Engineer: This site on the minor tail protein mixes aromatic and aliphatic side chains with acidic loops and exposed backbone. How does a small helical binder cover the greasy parts while satisfying the polar ones?

The target is: MIMINPSNVADFHAAGEGTYWWHDSATDAYLVTDTFDPPTTDSVYLMPWDGPWFAQWGENWAAAADQLNSVIARQEEEPTDG

The starting minibinder, 78 residues long, is: SPSEEALEKEKERLRKLIEQIKEEIKKNPKYKKAIEKTLKRAERLIETAEDPDIEIFLAEGALEPILKMLRRANAAQA

Co-folded model of the target and the binder:
């Protein structure tokens, strides 16, 4: 289950432009790469490093993590059948 | 500030972006496994969006770099 901490966001921000963010569901680790290749077999792509996205938070990585967790947790549930 | 009309316009733009990504995957299917969960998540965000500033932003932030990367990879194969 994806549960992003503020330090995960800060680490990704520090990695810089041209990097990509992944979550390894097997180890519950957050990984950053400089190519668009999954770093592990169970990696699920999260988002790219995006300057404007980071800028909106003013280094409030707790707020950024809360937003990501709110949206992502909702999407980990399967859709209901129609 | 976005209106309901602007939200639907952004959703439609993102749906077209997803279609472009799917077409690029056909040209180089080795990336399909790497992005298919992310692509499915973006589709869910677009369809279920209740907070357009969060859900649409996250979907867009994921999709545009995927398309850019696929186009670069496909151009290198040509």
């Amino acid at each position: 289950m994806i549960m992003i901490n503020p330090s995960n966001v800060a680490d990704f921000h520090a990695a810089g432009e041209g990097t990509y963010w992944w979550h390894d569901s097997a180890t519950d680790a957050y990984l950053v790469t400089d190519t668009f290749d999954p770093p592990t077999t169970d990696s699920v792509y999260l988002m790219p490093w995006d300057g404007p996205w980071f800028a909106q938070w003013g280094e409030n990585w707790a707020a950024a993590a809360d937003q990501l967790n709110s949206v992502i947790a909702r999407q980990e549930e399967e859709p209901t059948d129609g | 500030s976005p209106s309901e009309e602007a939200l639907e316009k952004e959703k439609e733009r993102l749906r077209k972006l997803i279609e472009q990504i799917k077409e690029e995957i056909k040209k180089n299917p080795k990336y399909k496994k790497a992005i298919e969960k992310t692509l499915k998540r973006a589709e869910r965000l677009i369809e279920t969006a209740e907070d357009p500033d969060i859900e649409i932003f996250l979907a867009e932030g994921a999709l545009e770099p995927i398309l850019k990367m696929l186009r670069r990879a496909n151009a290198a194969q040509a």

Analyst: Each round's replacements are made in the binder and compared with the working design, the best so far. All structures and binding outcomes here are computed, not measured.

Engineer: Could arginine 41 to phenylalanine, with glutamate 55 to alanine, give the binder a tighter hold?

Analyst: No, the predicted hold is looser. Arg41 in helix 2 hydrogen-bonds to the backbone of target Tyr45, and Glu55 in helix 3 forms a salt bridge with target Arg74. Neither new side chain can do that, but the variant has no reliable pose, and blame can't be divided.

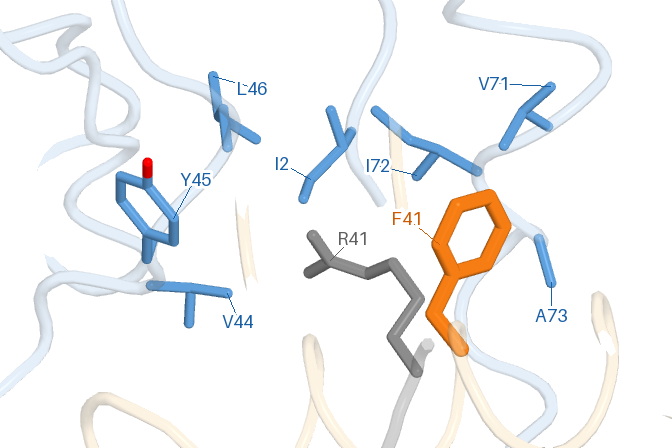
Arginine 41 (gray) to phenylalanine (orange), with target residues including Val44, Tyr45 and Leu46 in blue. Throughout, dashed lines are the polar contacts of just the one model drawn; the text follows the consensus of the predictions, so the two can differ.

Engineer: Does threonine 38 to proline, with alanine 62 to phenylalanine, reduce affinity?

Analyst: No, modelled affinity seems steady, and the starting design stays. Pro38 loses threonine's hydrogen bond to the target's Tyr45 backbone, while Phe62 rests against target Leu46 and Met47. Loss and gain may cancel.

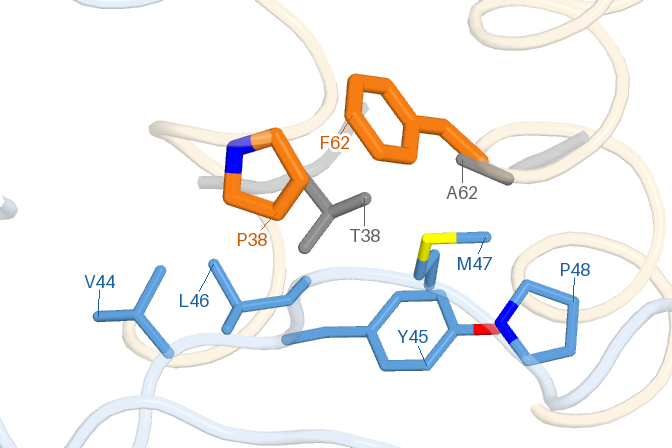
Threonine 38 to proline and alanine 62 to phenylalanine, beside target Val44 through Pro48.

Engineer: Suppose someone changes proline 65 to asparagine and methionine 69 to tyrosine. Is that an upgrade?

Analyst: Yes, a large predicted upgrade, and both enter the working design. In a shifted pose, Asn65 trades proline's contact with target Pro48 for Phe36 and a hydrogen bond to Tyr45. Binder Tyr69 covers target Phe36 and Pro38, where methionine meets Tyr20 and Phe36. Removing proline may also steady helix 3, though neither replacement is isolated.

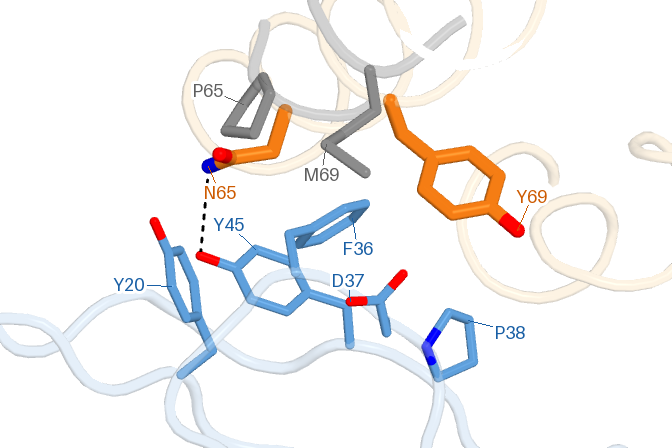
Proline 65 to asparagine and methionine 69 to tyrosine, near target Phe36, Pro38 and Tyr45.

Engineer: Is the variant with isoleucine 54 to lysine and phenylalanine 57 to asparagine going to bind worse?

Analyst: Yes, far worse in the prediction. Early in helix 3, Ile54 lies against target Gln67 and Val71, and binder Phe57 against target Met47 and Asp50. The lysine only grazes the target, the asparagine makes no lasting contact, and the pose moves. This patch probably prefers nonpolar cover.

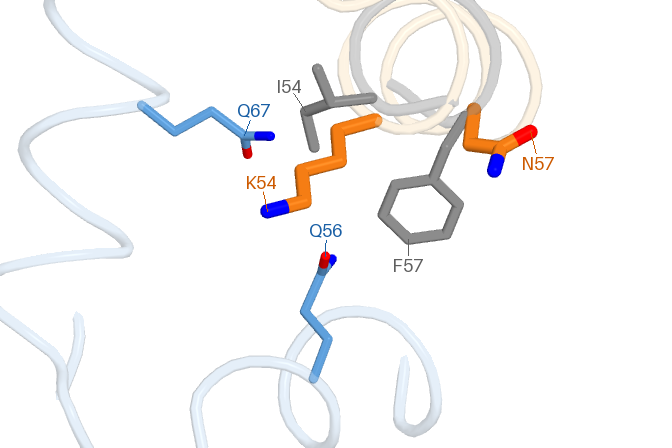
Isoleucine 54 to lysine and phenylalanine 57 to asparagine, with target Gln56 and Gln67.

Engineer: Is it neutral to change isoleucine 35 to leucine, threonine 38 to serine and tyrosine 69 to glutamate?

Analyst: No, it's predicted to be strongly detrimental. Ser38 keeps the backbone bond to target Tyr45 but loses the packing, and binder Glu69 leaves target Pro38 for Tyr20. Binder Leu35 gains target Phe36 and Tyr45 as the pose shifts, apparently without compensating.

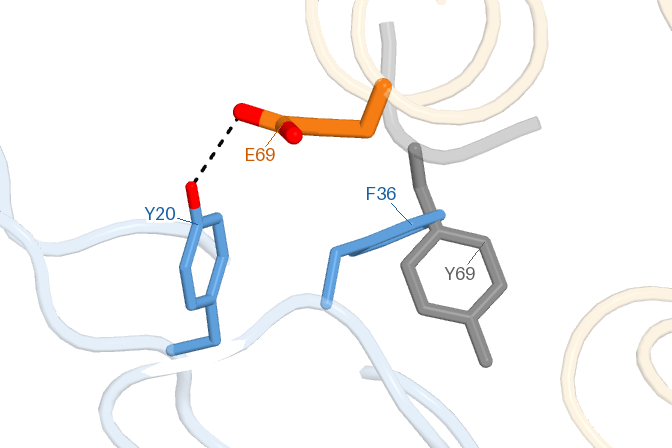
Tyrosine 69 to glutamate, beside target Tyr20 and Phe36.

Engineer: Could lysine 37 to arginine, with asparagine 65 to aspartate, tighten the hold?

Analyst: No, a looser hold is expected. Arg37 keeps the salt bridge to target Asp42 and adds a bond to Thr41's backbone, while binder Asp65 still bonds to target Tyr45. Binder Arg44 loses packing against target Gln75, but the contacts don't clearly explain the decline.

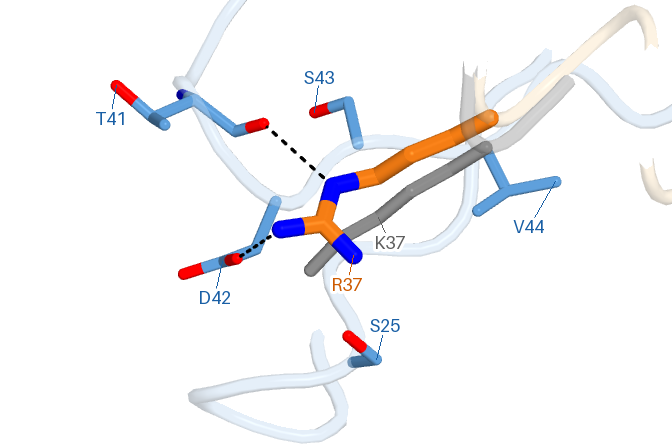
Lysine 37 to arginine, near target Thr41, Asp42 and Val44.

Engineer: Do alanine 34 to glycine, isoleucine 35 to valine and leucine 58 to valine reduce affinity?

Analyst: Yes, computed affinity seems to fall sharply, and no dependable pose emerges. Of the original three, only Leu58 steadily touches the target, at Met47. Smaller side chains with lower helix propensity may weaken the binder's own fold.

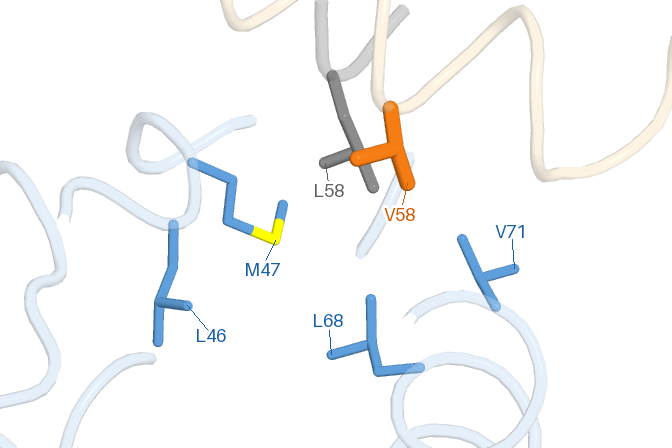
Leucine 58 to valine, with target Leu46, Met47 and Leu68.

Engineer: Suppose we change lysine 37 to glutamate, threonine 48 to valine and asparagine 65 to threonine. An upgrade?

Analyst: No, a large predicted downgrade, with a shifted pose. Glu37 loses the salt bridge to target Asp42 and may repel it. Binder Thr65 touches target Tyr45 without asparagine's hydrogen bond, while binder position 48 remains peripheral.

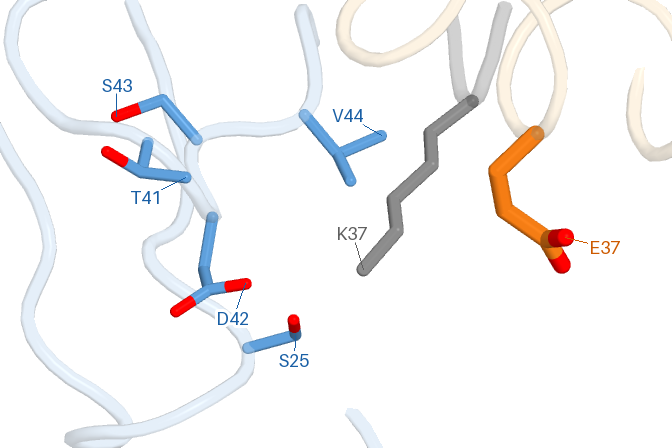
Lysine 37 to glutamate, near target Asp42 and Val44.

Engineer: Is the leucine 45 to isoleucine variant going to bind worse?

Analyst: Yes, much worse by prediction, with no trustworthy pose. Binder Leu45 sits against target Gln75. Isoleucine is the same size but branches closer to the backbone, which may disturb helix 2 or its packing.

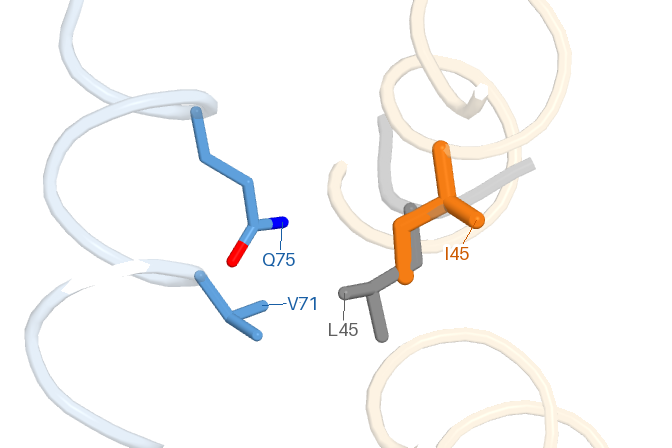
Leucine 45 to isoleucine, overlaid on the earlier pose beside target Val71 and Gln75.

Engineer: Are arginine 44 to asparagine, isoleucine 54 to phenylalanine and leucine 58 to glutamine neutral together?

Analyst: No, they're highly detrimental as modelled. Arg44 bonds to the backbone of target Gln75, and the two aliphatic residues cover target Gln67, Val71 and Met47. The variant can't be placed reliably, so which loss matters is unclear.

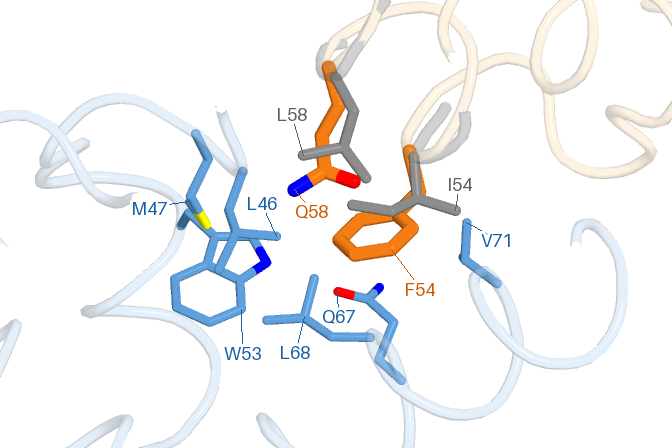
Isoleucine 54 to phenylalanine and leucine 58 to glutamine, overlaid near target Met47, Gln67 and Val71.

Engineer: Could glycine 61 to serine give a tighter hold?

Analyst: Yes, the predicted hold is tighter, and Ser61 joins the working design. Glycine only brushes target Tyr45, whereas serine hydrogen-bonds to it and touches Pro48. A small hydroxyl side chain plausibly fills a gap beside helix 3.

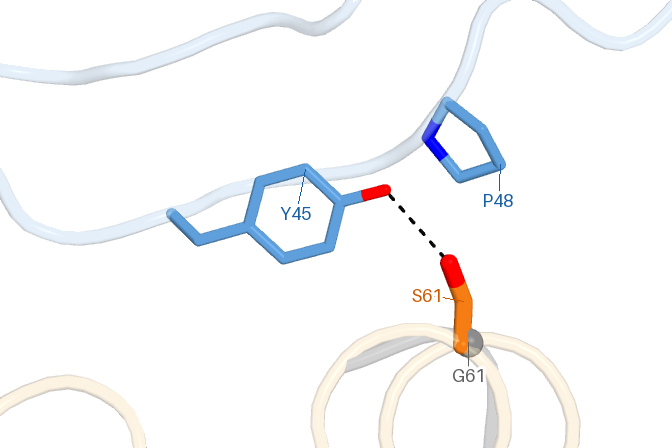
Glycine 61 to serine, beside target Tyr45 and Pro48.

Engineer: Does glutamate 55 to histidine, with leucine 58 to tryptophan, reduce affinity?

Analyst: Yes, predicted affinity seems to drop steeply. His55 lacks the salt bridge to target Arg74, and binder position 58 moves from target Met47 to Leu68 and Val71. Tryptophan's bulk may drive the accompanying shift in pose.

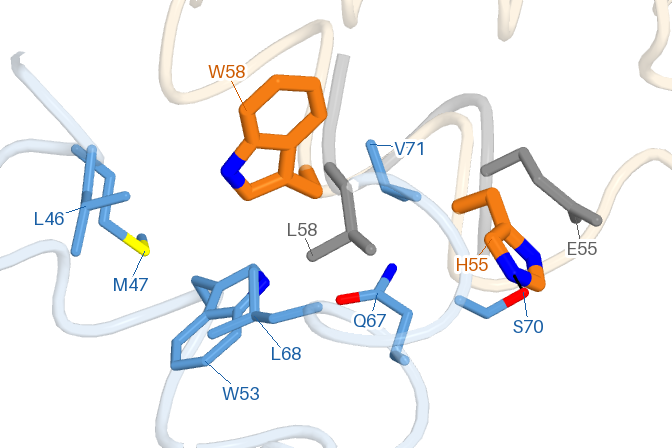
Glutamate 55 to histidine and leucine 58 to tryptophan, near target Gln67, Leu68 and Val71.

Engineer: Suppose the replacements are lysine 37 to phenylalanine, threonine 38 to tyrosine and asparagine 65 to alanine. Is that an upgrade?

Analyst: No, a major computed downgrade. Ala65 still touches target Phe36, and both new rings reach target Leu46 in a shifted pose. But the old side chains' bonds to target Ser25, Asp42 and the Tyr45 backbone disappear, suggesting that nonpolar contact here doesn't replace polar anchors.

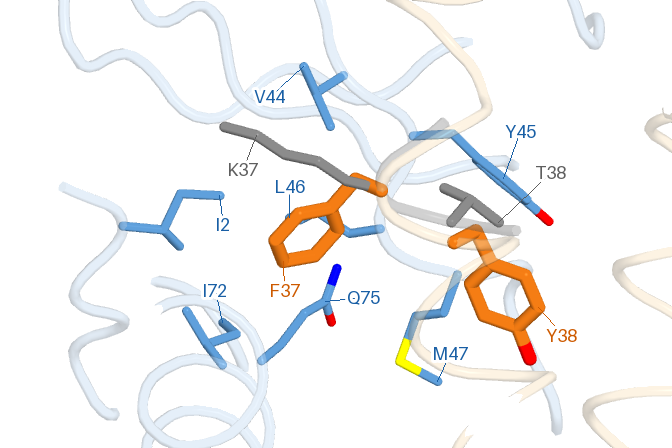
Lysine 37 to phenylalanine and threonine 38 to tyrosine, near target Val44, Tyr45 and Leu46.

Engineer: Is the variant with aspartate 51 to proline and isoleucine 54 to leucine going to bind worse?

Analyst: Yes, it's expected to bind far worse, and its pose is uncertain. Asp51 sits in a binder loop without stable target contact, so proline might distort the turn. Leucine might also fit target Gln67 and Val71 less well than isoleucine.

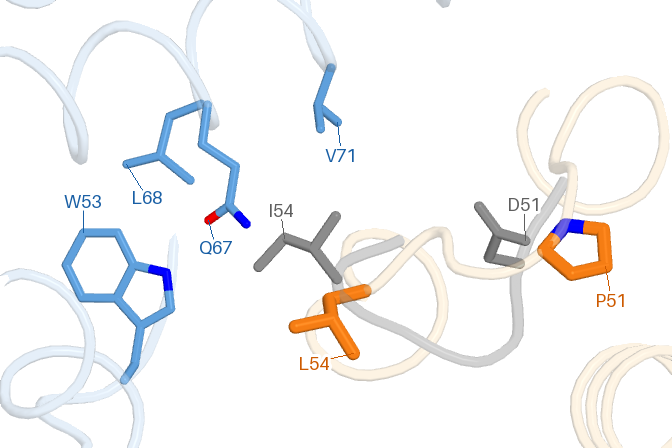
Aspartate 51 to proline and isoleucine 54 to leucine, overlaid near target Gln67 and Val71.

Engineer: Is combining arginine 41 to phenylalanine, leucine 58 to methionine and isoleucine 66 to leucine neutral?

Analyst: No, it's predicted to be beneficial, and all three are kept. Phe41 gives up arginine's bond to the target's Tyr45 backbone but adds nonpolar contact with Leu46 and Ile72. Binder Met58 exchanges target Met47 for Leu46 and Leu68, while binder position 66 stays on target Phe36.

Better hydrophobic cover may explain the gain, though no single replacement earns the credit. Phe41 also appears in the first round, so its setting, perhaps including Glu55, seems to matter.

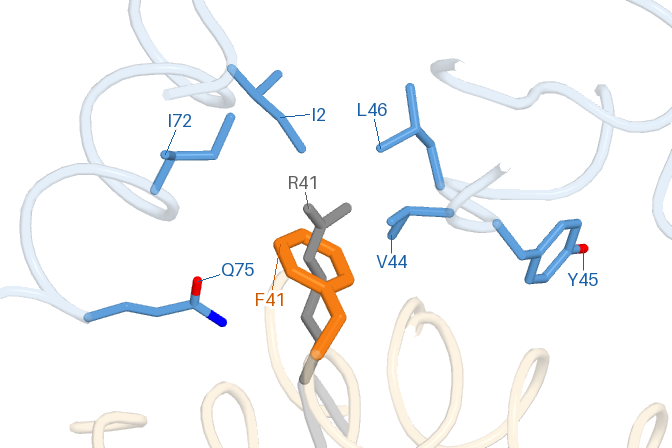
Arginine 41 to phenylalanine, among target Val44, Leu46, Ile72 and Gln75.

Engineer: Could leucine 45 to alanine, with tyrosine 69 to glycine, tighten the hold?

Analyst: No, the modelled hold is far looser, and the binder sits differently. Ala45 no longer reaches target Gln75, and binder Gly69 loses tyrosine's cover of target Phe36, Asp37 and Pro38. Trimming both probably removes support at two separate patches.

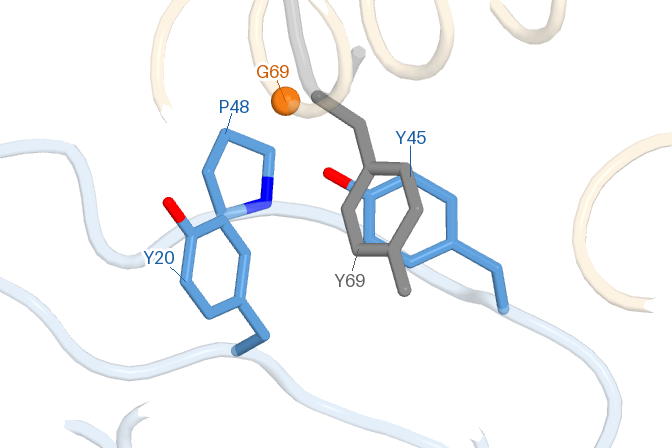
Tyrosine 69 to glycine, with target Tyr20, Tyr45 and Pro48.

Engineer: Which design is best overall?

Analyst: The one carrying Phe41, Met58, Ser61, Asn65, Leu66 and Tyr69. It has a confidently modelled interface and is predicted to bind far better than the start.

Its sequence is: SPSEEALEKEKERLRKLIEQIKEEIKKNPKYKKAIEKTLKFAERLIETAEDPDIEIFMAESALENLLKYLRRANAAQA

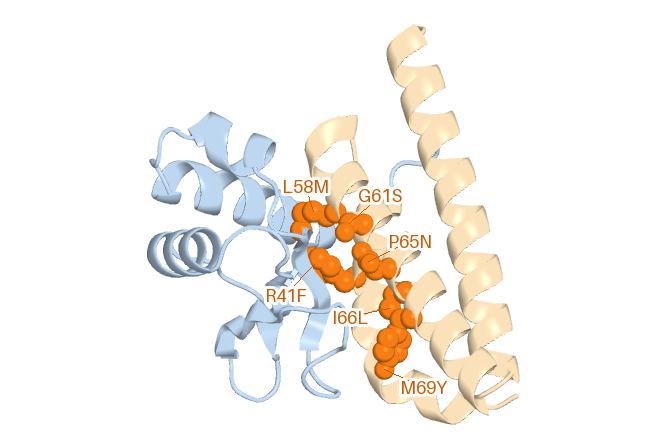
The final complex, with the target pale blue, the binder pale orange and replaced side chains as orange spheres.

Engineer: What does this target want from a binder?

Analyst: The predictions favor hydrophobic cover held by polar anchors. On helix 2, that means cationic Lys37 for target Asp42, Thr38's hydroxyl for the target's Tyr45 backbone, aromatic Phe41 over target Leu46 and Ile72, and Arg44 and Leu45 against target Gln75.

On helix 3, they favor nonpolar Ile54, Phe57 and Met58 across target Leu46, Met47, Leu68 and Val71, acidic Glu55 for target Arg74, and small, polar Ser61 for target Tyr45. The binder's Asn65, Leu66 and Tyr69 gather around target Phe36.

They disfavor isoleucine at binder position 45 and, judging only from combined replacements, removing the salt bridges, making the hydrophobic positions polar or stripping away the ring at 69.